The target is a phosphoribosyltransferase domain-containing protein from Candidatus Cloacimonadota, or possibly one domain of it: MSEVKKIRYSYDQIHELVKTMAQKITKTGNKIDFIVSIATGGWIPARILRTFLPHSADPPLPLFSIGIVNYDSRDKLLSETLSVQELPANLDIKGKNILLVDEVADSGGTFVKAVEYILSKEPKTLHTAVLHLKDQSVFKPDFVGEFAGNNWIVYPWDAK

The starting design is a 67-residue minibinder: MTRDEAIAIALRAARAAGRTNIDPDAVSVGVLDGDDVTNVYVRDNDDGTLTQYSVYADRVEAQELRR

Here is the predicted structure of the unmutated complex.
Amino acid sequence: MSEVKKIRYSYDQIHELVKTMAQKITKTGNKIDFIVSIATGGWIPARILRTFLPHSADPPLPLFSIGIVNYDSRDKLLSETLSVQELPANLDIKGKNILLVDEVADSGGTFVKAVEYILSKEPKTLHTAVLHLKDQSVFKPDFVGEFAGNNWIVYPWDAK
Amino acid sequence: MTRDEAIAIALRAARAAGRTNIDPDAVSVGVLDGDDVTNVYVRDNDDGTLTQYSVYADRVEAQELRR
């Protein structure tokens, strides 16, 4: 593909894409104890995933968020020492099965930082899911909704 | 491919890259572009390097996540 195309999605299309992705996840038989979304693009995909992933009726599958930043208030660019809006301090994910979710893996750098953070908490398993994977991503998710090539994806929550 | 087989492949690749004090931090099983993939996260305990090994039926790919 030599040209960049914009591909627009409706909320209904995203809902169906996430439903299909949840089916892929379920077919592997992987146990999931927590969903962690990467803010802010991962919020809606993760919330929809929670609806479709198997879980007990009570309690529902927990969903938490983390955030990745590259700058602190004192410097233009952080070293890699401060980067994450963190999980709650009293949440213990050690030995648990984590599903980490974002909407797109463009360079893959956000996933790299998020995976490093989650693994530092010593989960039992860490699965990763993304709606769209770009060609340039250095990170390989476990589950991909659709491959995006180098196209520009316009999500409904970004549409004007 | 079993999870144990994928882990063995990833650890072998890490040793071939000169890493000796290593552990698999986590393993996951997914499907990427119709291919089954097993991702193995290997930590080098000497320097803290974390590498993702993506193990397919016919190949393994590596990406250092942290330096």
């Amino acid at each position: 593909m030599s040209e960049v195309k914009k591909i627009r999605y409706s909320y209904d299309q995203i809902h169906e894409l996430v439903k299909t992705m949840a089916q892929k996840i379920t077919k592997t038989g992987n146990k999931i104890d927590f969903i962690v979304s990467i803010a802010t693009g991962g919020w809606i995909p993760a919330r929809i995933l929670r609806t479709f992933l198997p879980h007990s009726a009570d309690p529902p599958l927990p969903l938490f968020s983390i955030g990745i930043v590259n700058y602190d208030s004192r410097d233009k660019l952080l070293s890699e020492t401060l980067s994450v809006q963190e999980l709650p301090a009293n949440l213990d994910i050690k030995g648990k099965n984590i599903l980490l979710v974002d909407e797109v893996a463009d360079s893959g750098g956000t996933f790299v930082k998020a995976v490093e953070y989650i693994l530092s908490k010593e989960p039992k398993t860490l699965h990763t899911a993304v709606l769209h994977l770009k060609d340039q991503s250095v990170f390989k998710p476990d589950f991909v909704g659709e491959f995006a090539g180098n196209n520009w994806i316009v999500y409904p929550w970004d549409a004007k | 491919m079993t999870r144990d087989e994928a882990i063995a492949i990833a650890l072998r690749a890490a040793r071939a890259a000169g890493r000796t004090n290593i552990d698999p931090d986590a393993v996951s099983v997914g499907v990427l572009d119709g291919d089954d993939v097993t991702n193995v996260y290997v930590r080098d305990n000497d320097d803290g390097t974390l590498t993702q090994y993506s193990v397919y039926a016919d190949r393994v790919e590596a990406q250092e996540l942290r330096r």

The site centres on a target strand (T125 to T128), a neighbouring loop (V138 to F147) and a helix bearing V112, V115, E116 and L119. The binder's first strand makes backbone hydrogen bonds to the target, while three further strands present side chains to the loop and helix. All structures and binding outcomes described here come from computation rather than experiment. Each mutant carries binder substitutions and is compared with the reference, the best design so far.

## Mutant 1: G30->V/D33->K/Q52->L

Binder G30 grazes target D142 and F143, D33 rests on target F147, and Q52 contacts target F139 and hydrogen-bonds to the K140 backbone. This mutant is predicted to bind far less tightly than the reference. It has no reliable pose, so the cause remains unresolved.

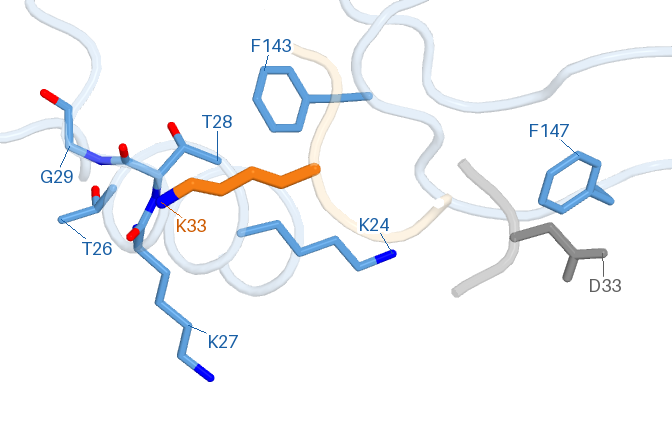
D33->K overlaid on the earlier pose near target F143 and F147, with the old side chain gray, the new orange and target residues blue. Throughout, dashed lines are the polar contacts of just the one model drawn; the text goes by what most predictions agree on, which may be fewer bonds.

## Mutant 2: G30->N/Q52->Y/S54->D

Binder G30 and Q52 change again, alongside S54, which brushes target K140. The computed reading is a large loss in affinity. No dependable pose emerges, although crowding against the target loop is a plausible explanation.

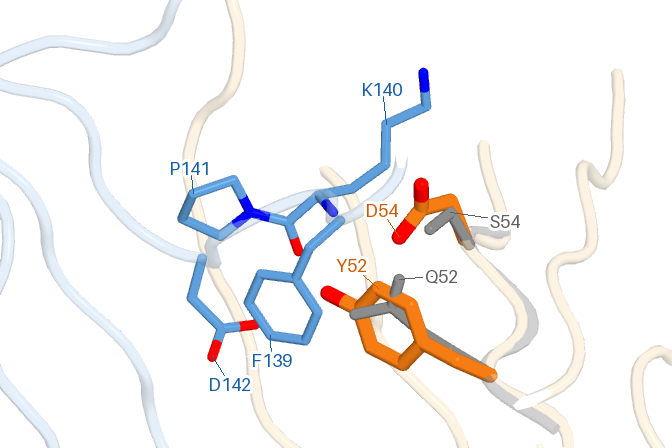
Q52->Y/S54->D overlaid on the earlier pose beside target F139 to D142.

## Mutant 3: V29->N/R43->Y/Q52->E

The backbone of binder V29 hydrogen-bonds to target N30 and H127, R43 has no lasting contact, and Q52 meets the target loop. The mutant is expected to bind much less strongly. Its placement is uncertain. All three mutants so far replace Q52, which implicates that glutamine without isolating it.

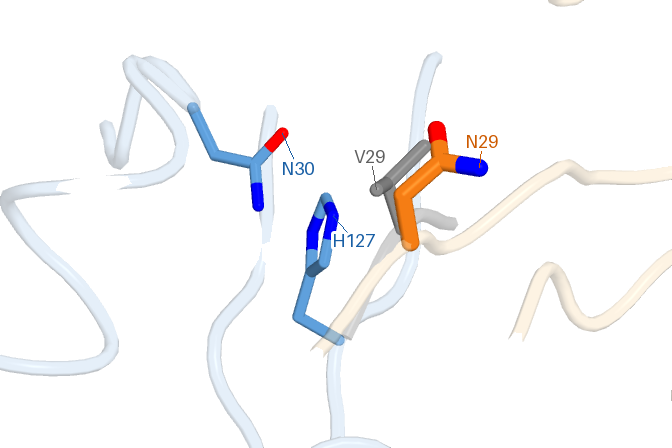
V29->N overlaid on the earlier pose near target N30 and H127.

## Mutant 4: V27->H/V29->I

Both valines lie in the binder's first strand, where V27 skims target T125 to H127. Predicted binding is sharply up, and this mutant becomes the reference. Binder H27 lightly touches target K124 to L126, while I29 retains the backbone bonds. These similar contacts do not explain the gain.

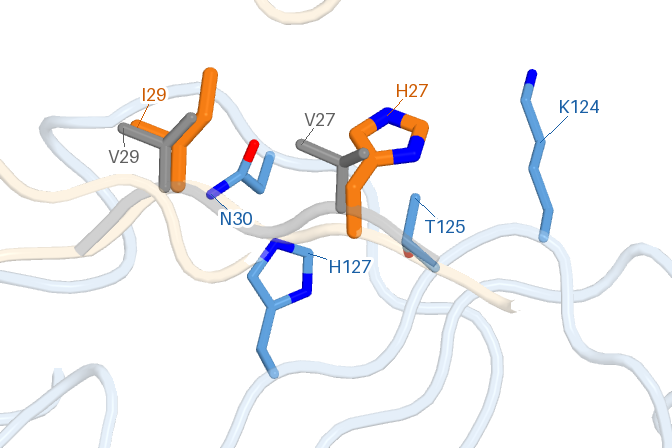
V27->H/V29->I beside target N30, K124, T125 and H127.

## Mutant 5: L32->I/L65->F

Binder L32 lies against target K140, V144 and F147, and fourth-strand L65 against target V112 and F139. With these substitutions, the modelled association weakens. F65 keeps both partners, but I32 only grazes the loop and binder R66 stops packing against target E116. The branching of isoleucine may fit less well here.

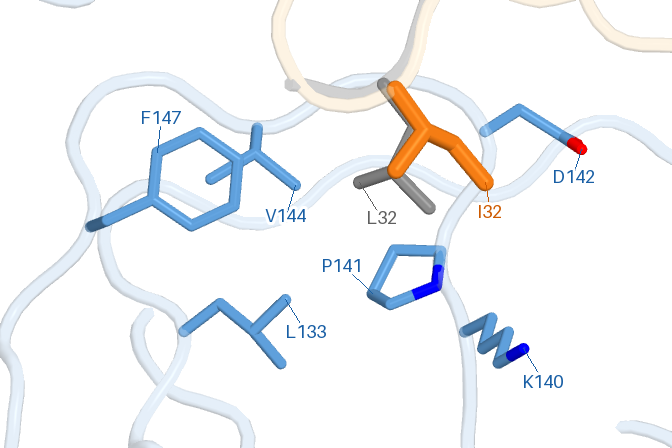
L32->I near target K140, V144 and F147.

## Mutant 6: L32->I/R43->N/S54->E

Binder L32 changes together with R43, now salt-bridged to target E116, and S54, beside target K140. Together, the substitutions are predicted to loosen binding greatly. No convincing pose results, perhaps because leucine packing and the salt bridge are removed at once.

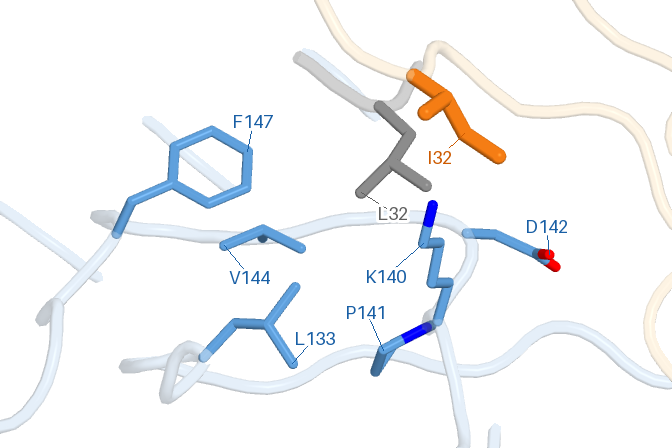
L32->I with target K140 to D142, V144 and F147.

## Mutant 7: N39->L/E61->R

In the binder's second strand, N39 hydrogen-bonds to target D142 and the K140 backbone; in the fourth, E61 pairs with target K140. The prediction is a steep fall in affinity, with no settled pose. Leucine cannot make side-chain hydrogen bonds and arginine may repel the lysine, so either could contribute.

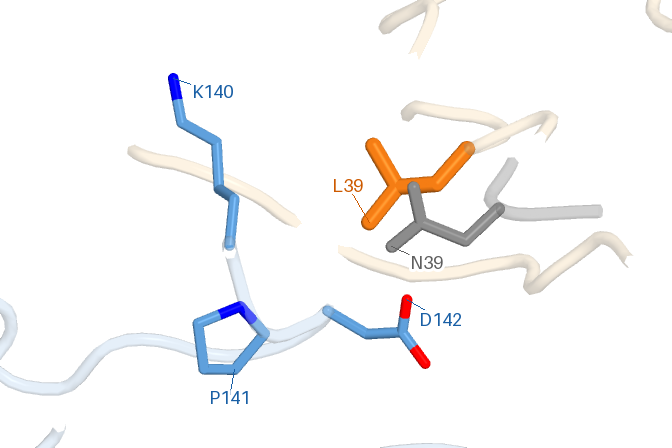
N39->L beside target K140, P141 and D142.

## Mutant 8: S54->E/Q63->E

Binder S54 brushes target K140, and Q63 rests on target V138. This mutant is expected to bind less strongly. E54 now packs against the lysine, but E63 makes only light contact, and binder E61 and N39 lose their bonds to K140. The added glutamates may compete for an already paired charge.

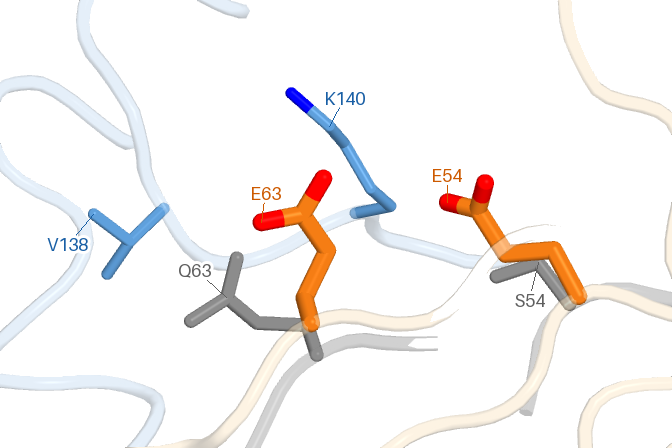
S54->E/Q63->E near target V138 and K140.

## Mutant 9: D25->V/S28->K

Binder D25 contacts target L119, while S28 lies against target H127 and hydrogen-bonds to D142. Computed binding is far down. The mutant cannot be placed reliably; lysine may be too long for the space serine occupies.

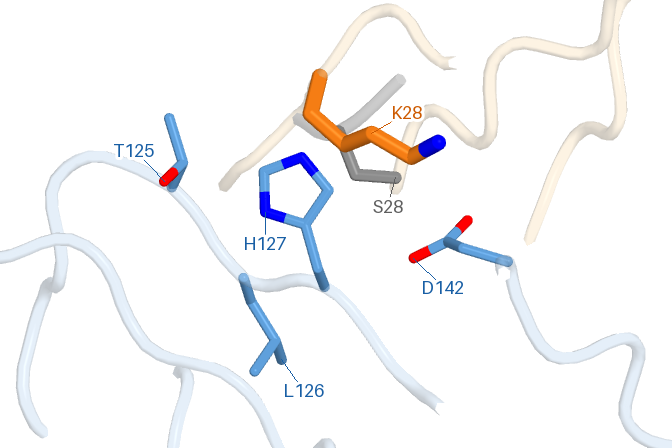
S28->K beside target T125 to H127 and D142.

## Mutant 10: H27->L/S28->T

Binder H27 skims target K124 to L126, and S28 links target H127 and D142. When both are replaced, the interaction is predicted to weaken. Neither new residue holds a stable contact, and binder R3 loses a hydrogen bond to target N30. Even threonine's extra methyl may disturb the strand's fit, though leucine could equally be responsible.

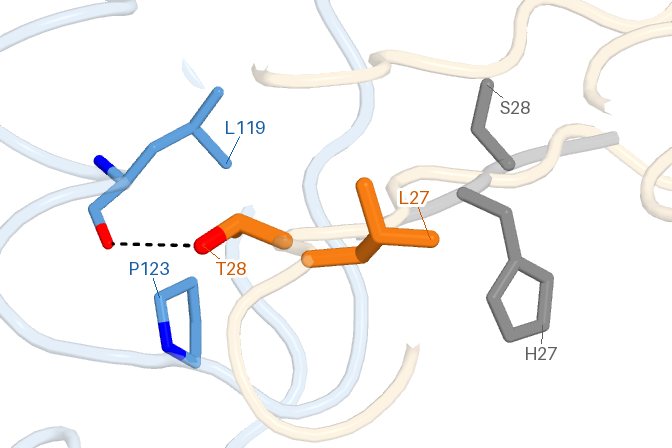
H27->L/S28->T near target L119 and P123, with the old binder overlaid on the new pose.

## Mutant 11: D25->L/Q63->T

Binder D25 rests on target L119, and Q63 on target V138. This mutant is predicted to bind more tightly and becomes the reference. L25 retains the contact, and binder A26 and H27 gain packing against target P123 and T125, respectively. T63 touches only lightly, and some contacts disappear, including binder Q52 with target F139. Leucine plausibly suits the nonpolar L119 better than aspartate does.

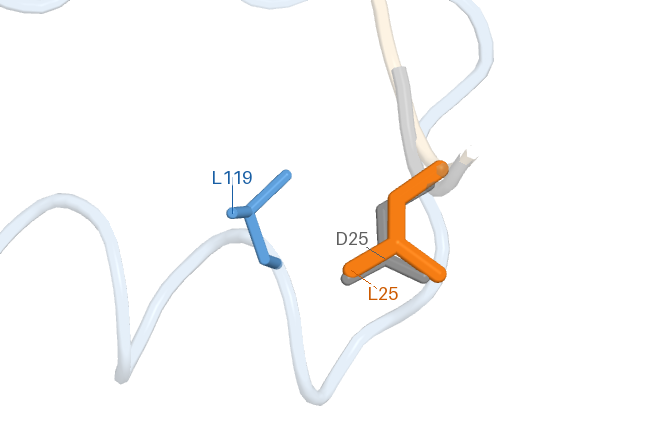
D25->L beside target L119.

## Mutant 12: D33->E/L65->D

Binder loop residue D33 contacts target F147, while L65 covers target V112 and F139. The computed reading is a large drop in affinity. E33 keeps its partner, but D65 loses F139 and sits near target E116. Lost hydrophobic packing and repulsion between carboxylates are likely causes.

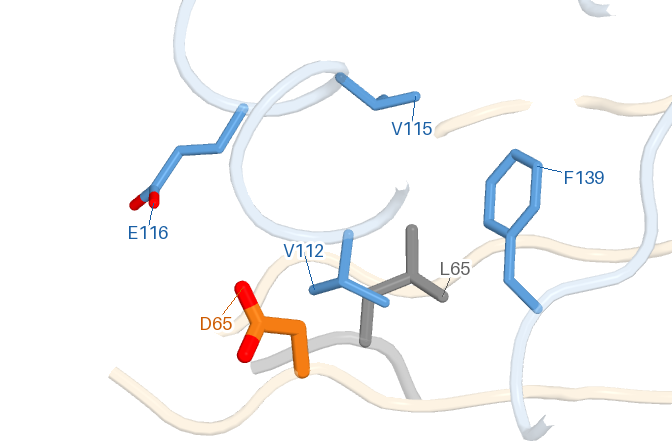
L65->D among target V112, V115, E116 and F139.

## Mutant 13: P24->E/N45->R/R66->S

Binder P24 and N45 have no persistent contacts; R66 forms salt bridges with target E80 and E116 but lies near target K113. The mutant is expected to bind more strongly and is carried forward as the reference. S66 hydrogen-bonds to E116, while E24 and R45 stay unengaged. Relief of repulsion from K113 may help, although indirect effects of the other substitutions remain possible.

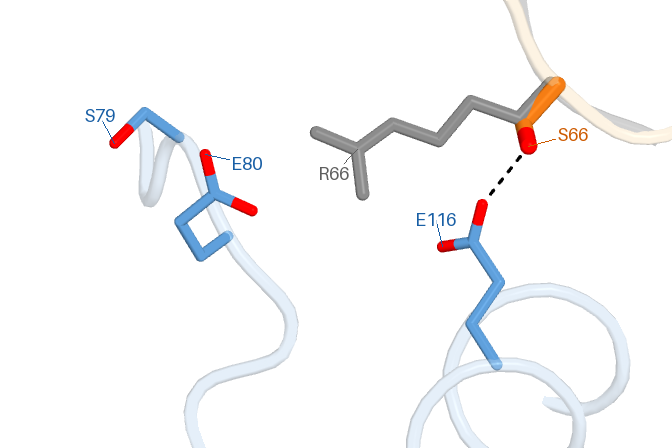
R66->S near target S79, E80 and E116.

## Mutant 14: S28->N/D33->S

Binder S28 engages target H127 and D142, and D33 meets target F147. Predicted binding is steeply down. N28 adds a hydrogen bond to the target L126 backbone, but binder I29 loses its bond to H127, and neither S33 nor L32 packs against F147. The larger amide may shift the strand at its neighbours' expense.

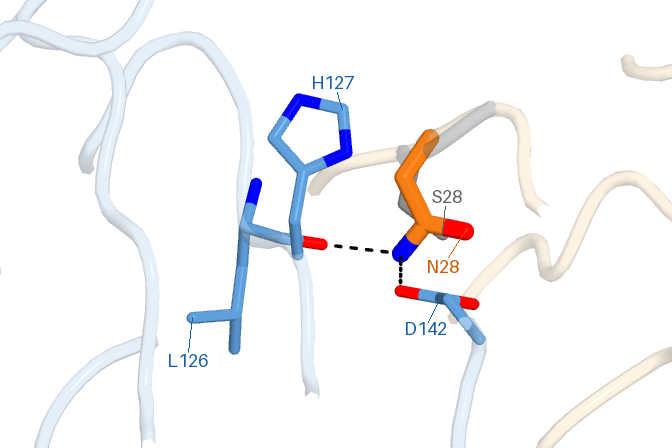
S28->N beside target L126, H127 and D142.

## Mutant 15: V31->D/L32->A

Binder V31 pairs backbone to backbone with target D142, and L32 rests on target F147. With these substitutions, modelled binding weakens. D31 preserves the bond and reaches target F143, but A32 merely grazes D142. Alanine is probably too short to replace leucine's packing.

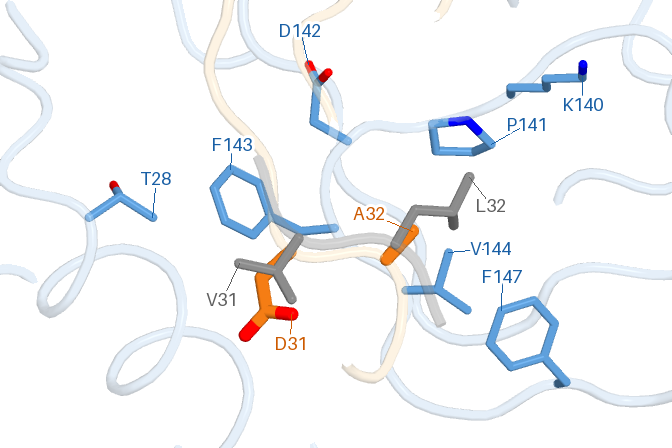
V31->D/L32->A near target D142, F143 and F147.

## Mutant 16: V31->Y/N39->Q

Binder V31 and N39 both hydrogen-bond to target D142. This mutant is predicted to bind about as tightly as the reference, which is retained. Y31 keeps the backbone bond and contacts target F143, while Q39 bonds to the target K140 backbone instead. Position 31 may tolerate change because its bond does not involve the side chain.

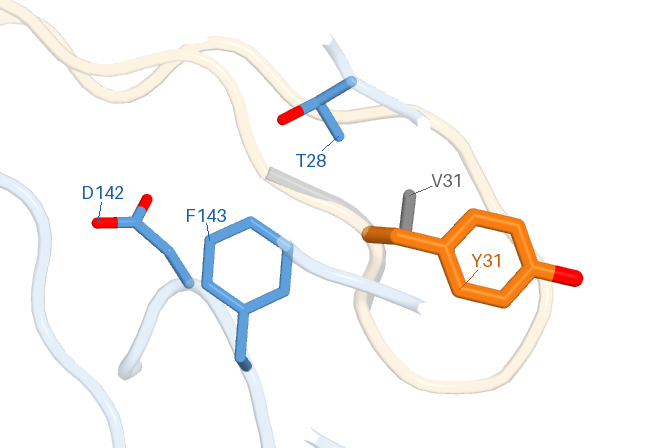
V31->Y beside target T28, D142 and F143.

## Mutant 17: S28->Q/L65->W

Binder S28 sits against target H127 and D142, and L65 against target V112 and F139. The prediction is a large loss in affinity. Q28 additionally reaches target L126 and W65 target V115, yet binder A26 and H27 lose packing against target T125, and H27 loses its backbone bond to L126. The added bulk may displace the first strand.

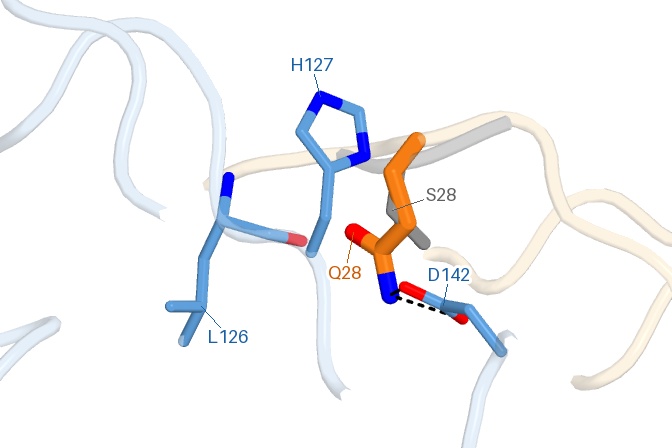
S28->Q near target L126, H127 and D142.

## Requirements of the site

The best design is mutant 13, predicted to bind far more strongly than the starting design, with a confidently modelled interface. It carries P24->E/D25->L/V27->H/V29->I/N45->R/Q63->T/R66->S: MTRDEAIAIALRAARAAGRTNIDELAHSIGVLDGDDVTNVYVRDRDDGTLTQYSVYADRVEATELSR

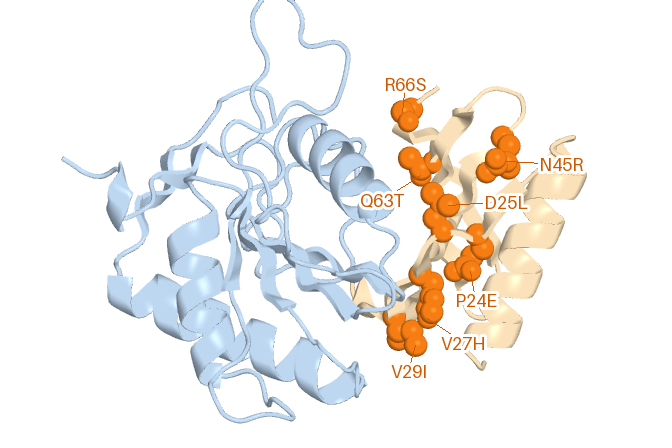
The final complex, with the target pale blue, the binder pale orange and side chains that differ from the start as orange spheres.

The predictions favor a binder whose first strand lies close to the target, with backbone bonds from position 27 to target L126, from 29 to target N30 and H127, and from 31 to target D142. Binder H27 and I29 jointly give the largest predicted gain. Between them, a small serine appears best: every mutant replacing S28 fares worse, though none changes it alone.

Around this strand, the predictions favor leucines at binder positions 25, 32 and 65, facing target L119, F147 and the V112 and F139 patch, respectively. Binder Y41 and L50, never varied, also cover the target helix. At the target loop, the favored binder residues are an amide at 39, Q52 for hydrogen bonding, E61 for its salt bridge and D33 against the aromatic ring. Serine at 66 appears to suit target E116.

Since substitutions always come in combination, the cautions are inferences. The predictions argue against bulk at binder position 28, isoleucine or alanine at 32, acidic or aromatic residues at 65, and extra acids or a reversed charge around target K140. They also disfavor new side-chain contacts gained at the cost of the first strand's backbone bonds.